# Side-chain recognition between a minibinder and a Streptomyces crystallin-domain protein

The target is a Streptomyces killer toxin-like beta/gamma crystallin domain-containing protein.

Target sequence: MFRKFMTAATTLAAASALVVGLPATQASAAAIQKVACKNRTDFLKITSIDPRTPQTCFANAGSMPVGIIGVSHVSSGNNAGYLVYRRILDKNDHRYYFGKWHNKPVNLAGVFRVVIY

Starting minibinder sequence: YELFKELLERRLLGELRSLKERAGNAEIREPIEILIREIRPFFKRIAEASRAFEASNPNGTEFNEERRDKLEARFLRRIKLFFEIFDALRKAVQ

Backbone model:
């Protein structure tokens, strides 16, 4: 049950099956969420080498946990923020920062959180 | 990090085992079994490389950064290959 998806004040992370250990409470408007990409260029679009989920798009400010393996491209659209990711040969978390209209290939082994300012 | 590798390994193996059970003939089933057998040793090699890198860089920063980047790229290319083979096998099962 997802009592989080109707609140405006807290994270929508509990709504995602991608949440690993951290449900988040929801804002009823303007909360970060996954959206259909639909050829839009204004969303944060993360491209993965996983053929089952080749692209994942995000809209609105906030922070949500994700589990995106093998990120090869980041197109930020009208969004600034950062991704929390891990490298293969490093046990620490790292941040990949992007500004608006950032559009670059990357090589992030696993992305575990998306933050949009 | 070790949790990330475990999750990725389990996901790949789980998907391949499900595909193997749905495969209707041996010509498709055998390549799936071969790929399943290769995944665990590959992830074992990643774990060994990670430990070796930590041992050779006890103070951790900037040392051998280029070598680490090259090795990581090599591992990611192999993971991409696993996904490409999986996708081809998934389409063949349809």
């Amino acid at each position: 049950m997802f009592r989080k998806f109707m609140t405006a004040a807290t994270t929508l992370a509990a709504a995602s099956a991608l949440v690993v250990g951290l449900p988040a409470t929801q804002a009823s408007a303007a909360a970060i969420q996954k959206v259909a990409c639909k050829n839009r260029t204004d969303f944060l679009k993360i491209t993965s080498i996983d053929p089952r989920t080749p692209q994942t798009c995000f809209a609105n400010a906030g922070s949500m946990p994700v589990g995106i393996i093998g990120v090869s491209h980041v197109s930020s659209g009208n969004n600034a923020g950062y991704l929390v990711y891990r490298r293969i040969l490093d046990k620490n978390d790292h941040r990949y920062y992007f500004g608006k209209w950032h559009n670059k290939p990357v090589n992030l082994a696993g992305v575990f959180r998306v933050v949009i300012y | 990090y070790e949790l990330f590798k475990e999750l990725l390994e389990r996901r790949l193996l789980g998907e391949l085992r499900s595909l193997k059970e749905r495969a209707g003939n041996a010509e498709i089933r055998e390549p799936i079994e071969i790929l399943i057998r290769e995944i665990r040793p590959f992830f074992k090699r990643i774990a060994e490389a990670s430990r070796a890198f930590e041992a050779s860089n006890p103070n951790g920063t900037e040392f051998n950064e280029e070598r680490r980047d090259k090795l990581e790229a090599r591992f990611l290319r192999r993971i991409k290959l696993f996904f490409e083979i999986f996708d081809a096998l998934r389409k063949a099962v349809q």

All structures and effects on binding described here come from computation, not from experiment.

## Step 1: K5A

K5A, in the binder's first helix, is predicted to be strongly advantageous. The lysine has no lasting contact with the target, whereas the alanine rests against target I88. Nearby, binder L3 gains target D90 and K91, and binder F4 gains target R86, although some contacts elsewhere lapse. A small nonpolar side chain probably lets this end of the helix settle closer. The variant becomes the parent sequence.

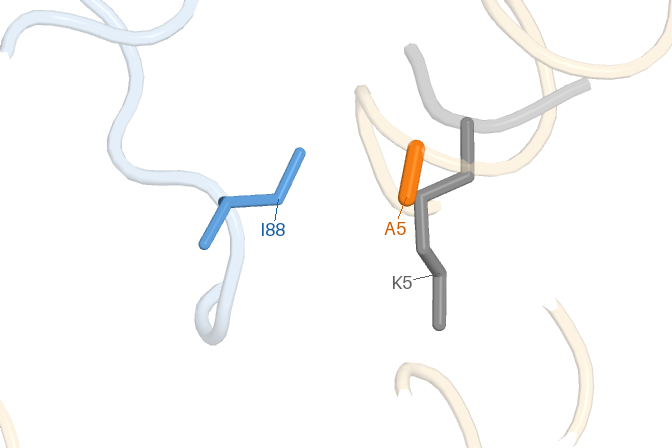
K5A beside target I88, with the old side chain in gray, the new one in orange and the target in blue. Throughout, dashed lines are the polar contacts of just the one model drawn; only those that persist from model to model count as bonds in the text.

## Step 2: F4Y

F4Y is predicted to be tolerated, without benefit. Both rings reach from helix 1 to target R86, A109, G110 and F112, though tyrosine gives up target I88. The patch appears to accept either aromatic residue. The parent sequence keeps F4.

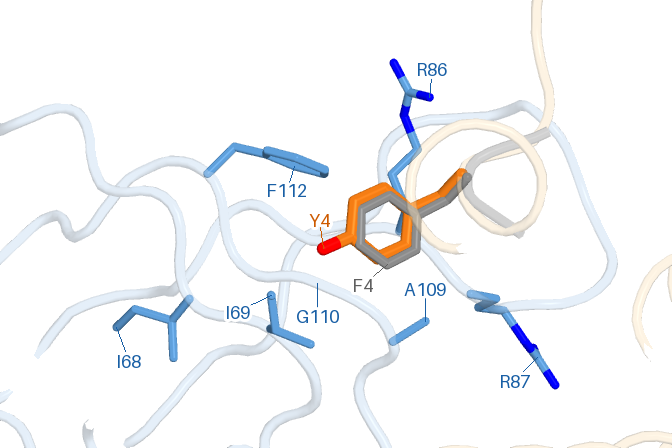
F4Y among target I69, R86, A109, G110 and F112.

## Step 3: E72Q and A73V

Together, E72Q and A73V in helix 3 are predicted to be severely damaging, and no reliable complex emerges. In the parent sequence, E72 lies along target R87, I88 and L89, forming a salt bridge to the arginine and a hydrogen bond to the leucine's backbone. Binder A73 only grazes target N107. Loss of the charge is the likelier cause, but this rejected pair cannot establish that.

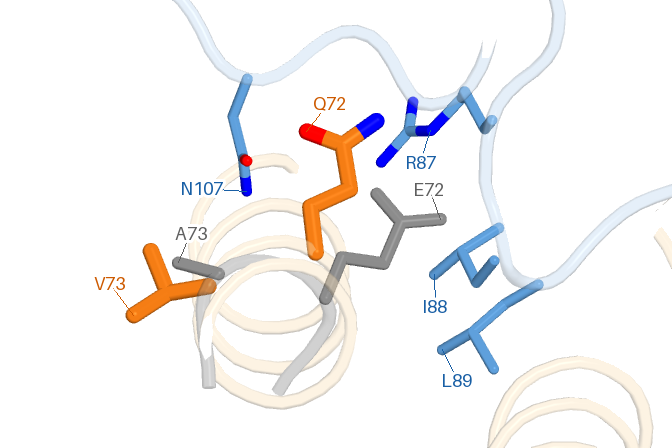
E72Q and A73V superimposed on the parent pose, near target R87, I88, L89 and N107.

## Step 4: L3T

The prediction for L3T, in the binder's N-terminal loop, is damaging. Leucine spans target L89, D90 and K91, while the shorter, more polar threonine reaches only the lysine. The salt bridge from binder R68 to target D90 also disappears. Reduced coverage of this target loop may explain the cost, and L3 stays.

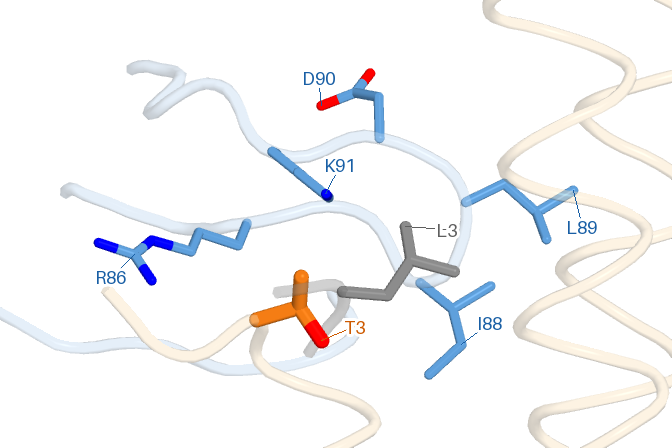
L3T beside target L89, D90 and K91.

## Step 5: E72Q and D87H

Pairing E72Q with D87H is predicted to be severely damaging. The binder cannot be placed with confidence, so new contacts are unknown. Binder D87, farther along helix 3, originally touches target P51. Suspicion falls on E72Q, shared with step 3, and neither mutation is kept.

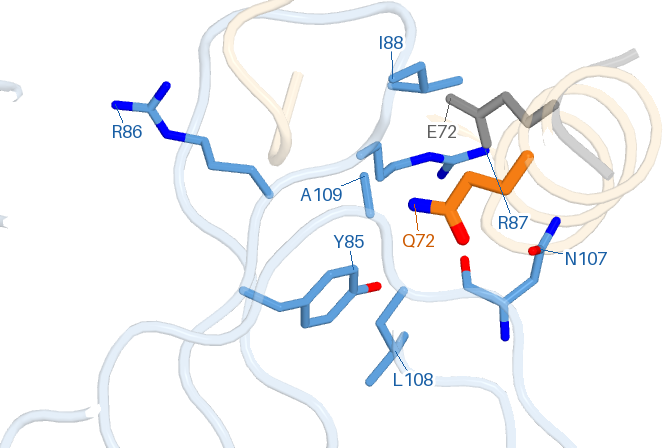
E72Q superimposed on the parent pose, near target R86, R87, I88 and N107.

## Step 6: R11K, S50G, E72Q and F83L

The set R11K, S50G, E72Q and F83L is predicted to be highly damaging, with no dependable binding geometry. Besides neutralizing binder E72, it removes the S50 side chain from helix 2, where the serine hydrogen-bonds to the backbone of target L89. Binder F83 and, marginally, R11 originally meet target I69. The contributions cannot be separated, and the parent sequence stands.

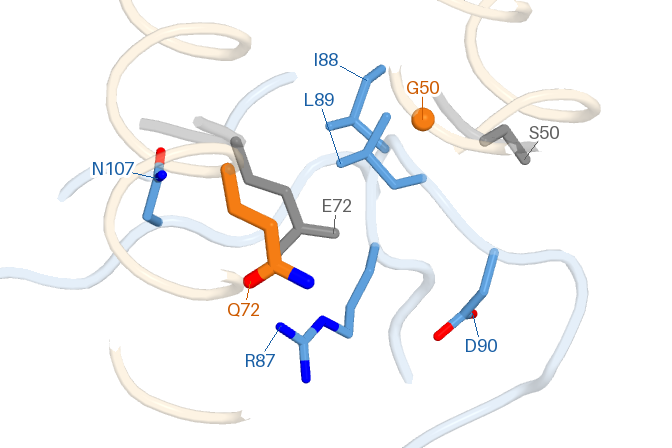
E72Q and S50G superimposed on the parent pose, near target R87, I88, L89 and D90.

## Step 7: L7P, R68Q, L71F and I79V

Combining L7P, R68Q, L71F and I79V is predicted to be severely damaging. In a shifted pose, binder Q68 touches target R87 and L89 but lacks the arginine's salt bridge to target D90. Binder F71 adds target I88, which V79 leaves for target I49. Binder position 7 has no stable target contact either way, but proline may distort helix 1. Any of these could contribute, and all are discarded.

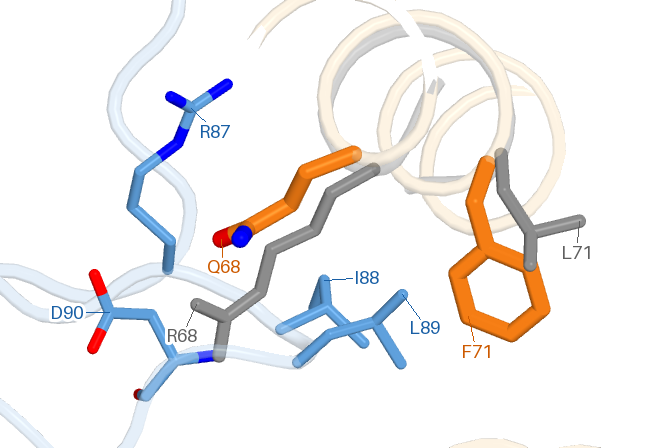
R68Q and L71F near target R87, I88, L89 and D90, with the old binder superimposed on the new pose.

## Step 8: I46Y and K80A

I46Y with K80A is predicted to be damaging. The tyrosine in helix 2 keeps target I88 and adds L89, while binder A80 still meets target I49. The pose shifts, however, and target L89 loses its hydrogen bond from binder S50 and its packing with binder F53. The larger ring may crowd this loop, though its effect is not isolated. Neither mutation is retained.

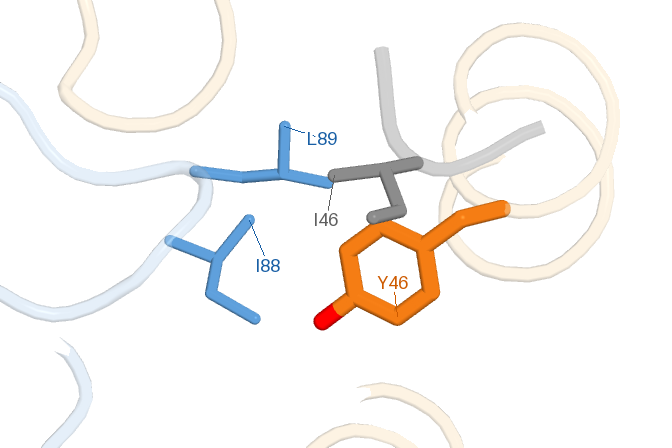
I46Y beside target I88 and L89.

## Step 9: E2F, S50E, F83L and E84Q

Jointly, E2F, S50E, F83L and E84Q are predicted to be advantageous. Binder F2 hydrogen-bonds through its backbone to target R86, while E50 stays against target L89 without serine's hydrogen bond. In helix 3, L83 trades target I69 for I49 and D50, and Q84 brushes target P51. Binder E54 also gains a salt bridge to target K91. No single mutation can claim the benefit, and all four enter the parent sequence.

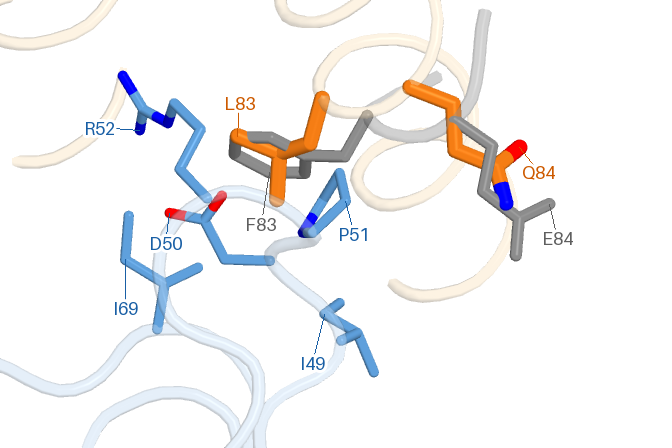
F83L and E84Q near target I49, D50, P51, R52 and I69.

## Step 10: E72Q

Alone, E72Q is predicted to be severely damaging. The glutamate pairs with target R87 and hydrogen-bonds to the backbone of target I88 and L89. Glutamine holds no persistent contact, and the binder adopts a different pose. Because the side chains are similar in size, the negative charge appears to anchor the interface. This loss could also account for steps 3, 5 and 6. E72 stays.

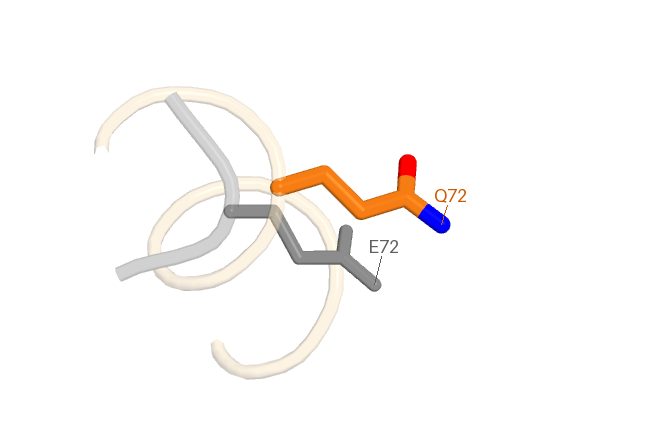
E72Q with the old binder superimposed on the new pose and no target residue near enough to draw.

## Step 11: F4Y

In the updated parent sequence, F4Y is predicted to be tolerated. Tyrosine preserves the ring's packing, adds target I88 and hydrogen-bonds to the backbone of target A109, while binder E54 loses target K91. The exchange brings no net gain, and the mutation is not adopted.

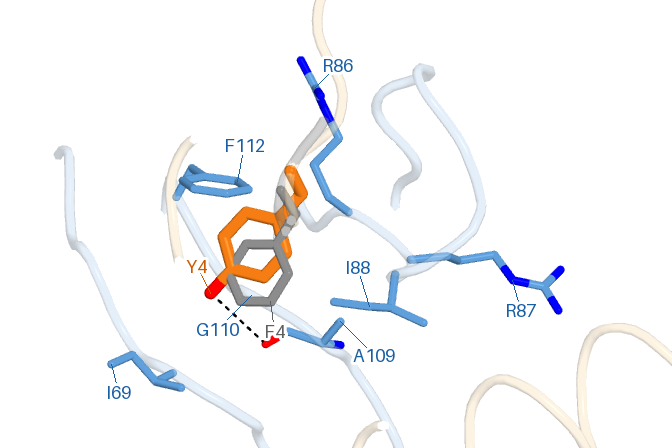
F4Y among target R86, I88, A109, G110 and F112.

## Step 12: E54S

E54S, in helix 2, is predicted to be tolerated, with essentially no change. Serine gives up both the packing and the salt bridge with target K91. That ion pair therefore seems dispensable, perhaps because water competes well for its charges. The parent sequence is unchanged.

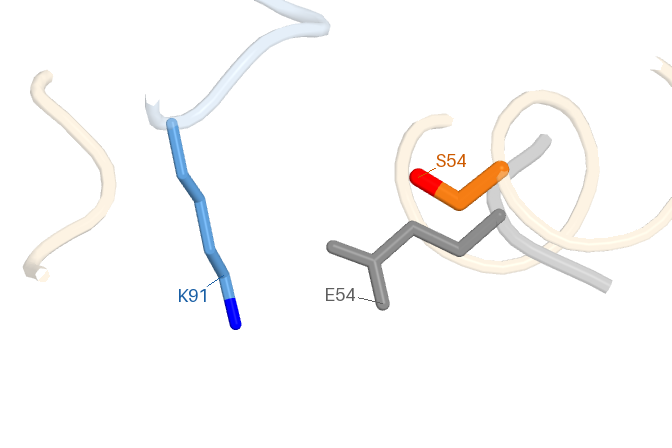
E54S beside target K91.

## Step 13: I46L

The prediction for I46L is neutral. Leucine only skims target I88, against which isoleucine packs, and binder E72 and F75 lose contact with target L89. Binder R90 gains target R52, but the contacts do not clearly explain why the losses cost so little. I46 remains.

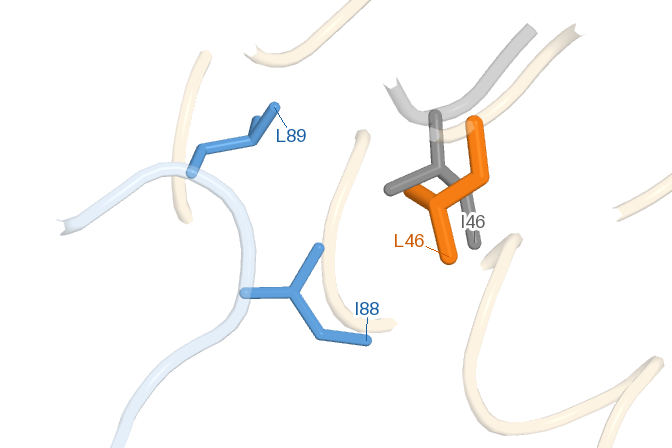
I46L beside target I88 and L89.

## Step 14: L76N

L76N, in helix 3, is predicted to be strongly damaging. Leucine sits against target I88 and A109, whereas asparagine makes only glancing contact with target I88 and N107. The salt bridge from binder R68 to target D90 is also lost. A polar amide probably suits this nonpolar patch poorly, and L76 is kept.

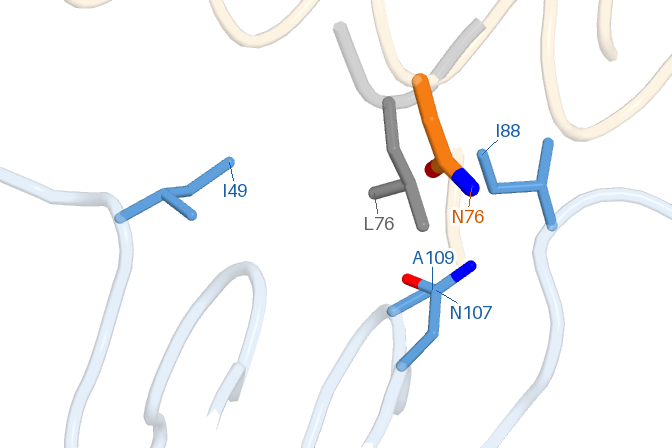
L76N among target I49, I88, N107 and A109.

## Step 15: L3F, F4V, E72F and L76H

Introducing L3F, F4V, E72F and L76H is predicted to be severely damaging, and no credible pose is found. The set removes the charge facing target R87, the ring against target F112 and the leucine on target I88. Steps 10 and 14 suggest that the changes at binder positions 72 or 76 might each suffice. The variant is dropped.

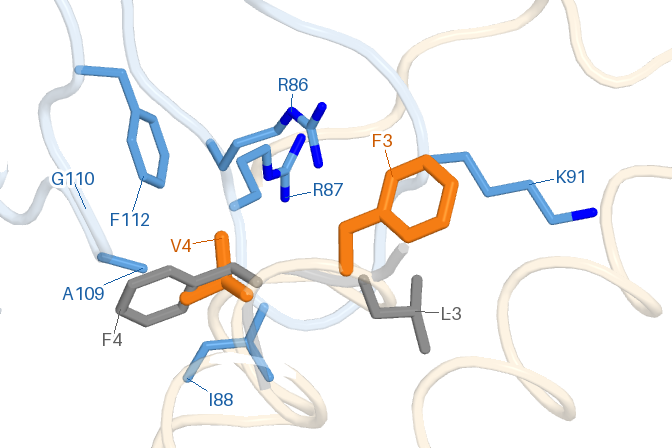
F4V and L3F superimposed on the parent pose, near target R86, K91, A109 and F112.

## Step 16: E54Q

E54Q is predicted to be tolerated, leaving the parent sequence as it is. Glutamine loses the salt bridge to target K91 and scarcely reaches target L89. The same substitution is very costly at binder position 72, so the value of a charge seems to depend on its surroundings.

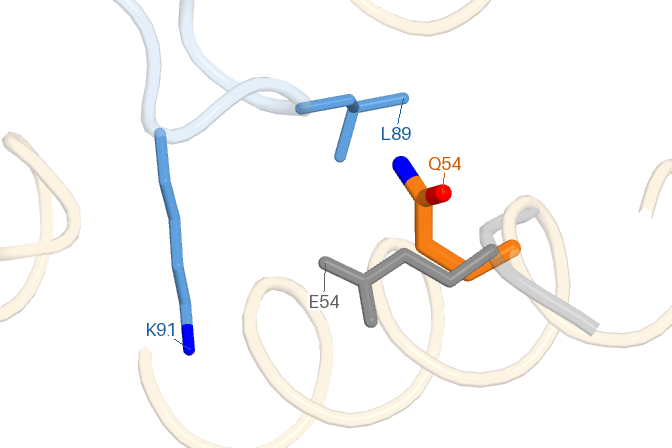
E54Q near target L89 and K91.

## Step 17: L3T and F4Y

Together, L3T and F4Y are predicted to be advantageous, and both are kept. Binder T3 leaves target K91 and lightly touches target R86, while binder Y1 gains a hydrogen bond to the backbone of target K91. Binder Y4 retains the aromatic packing and hydrogen-bonds to the backbone of target A109.

F4Y alone is neutral in this parent sequence, which suggests that threonine helps, at least beside tyrosine. The contrast with step 4 may arise because L3 there also covers target L89 and D90, and so has more to lose.

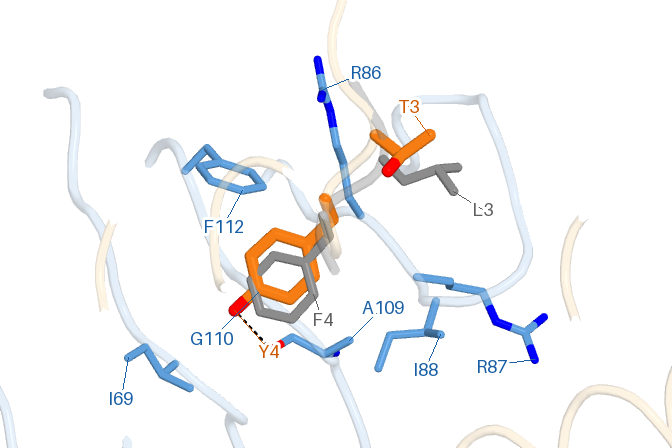
F4Y and L3T near target R86, I88, A109, G110 and F112.

## The resulting design and the target's preferences

The best design comes from step 17 and carries E2F, L3T, F4Y, K5A, S50E, F83L and E84Q. It is predicted to be far better than the start, with a confidently modelled interface.

Final sequence: YFTYAELLERRLLGELRSLKERAGNAEIREPIEILIREIRPFFKRIAEAERAFEASNPNGTEFNEERRDKLEARFLRRIKLFLQIFDALRKAVQ

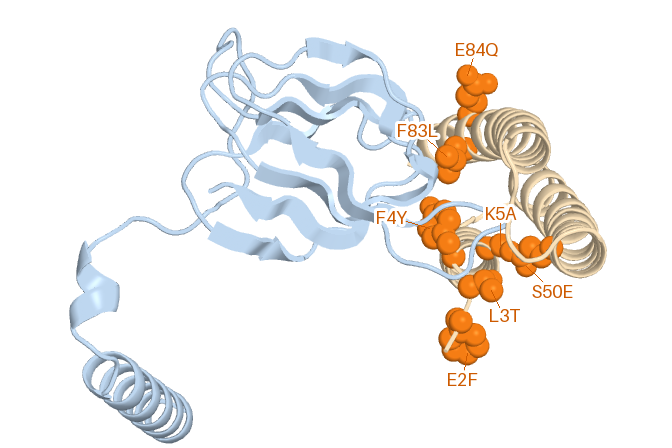
The whole final complex, with the target in pale blue, the binder in pale orange and the mutated side chains as orange spheres.

The predictions favor a binder that closely surrounds the target segment from R86 to K91. The clearest needs are glutamate at binder position 72, facing target R87 and the adjacent backbone, and a hydrophobic residue such as leucine at 76, against target I88 and A109. They also favor a small residue at binder position 5 and accept either phenylalanine or tyrosine at 4. The choice at position 3 depends on context, and position 54 needs no charge.

The changes to avoid are neutralizing binder position 72 and making 76 polar. Proline in helix 1 and a bulky ring at 46 also look unfavorable, although that evidence comes only from combined mutations.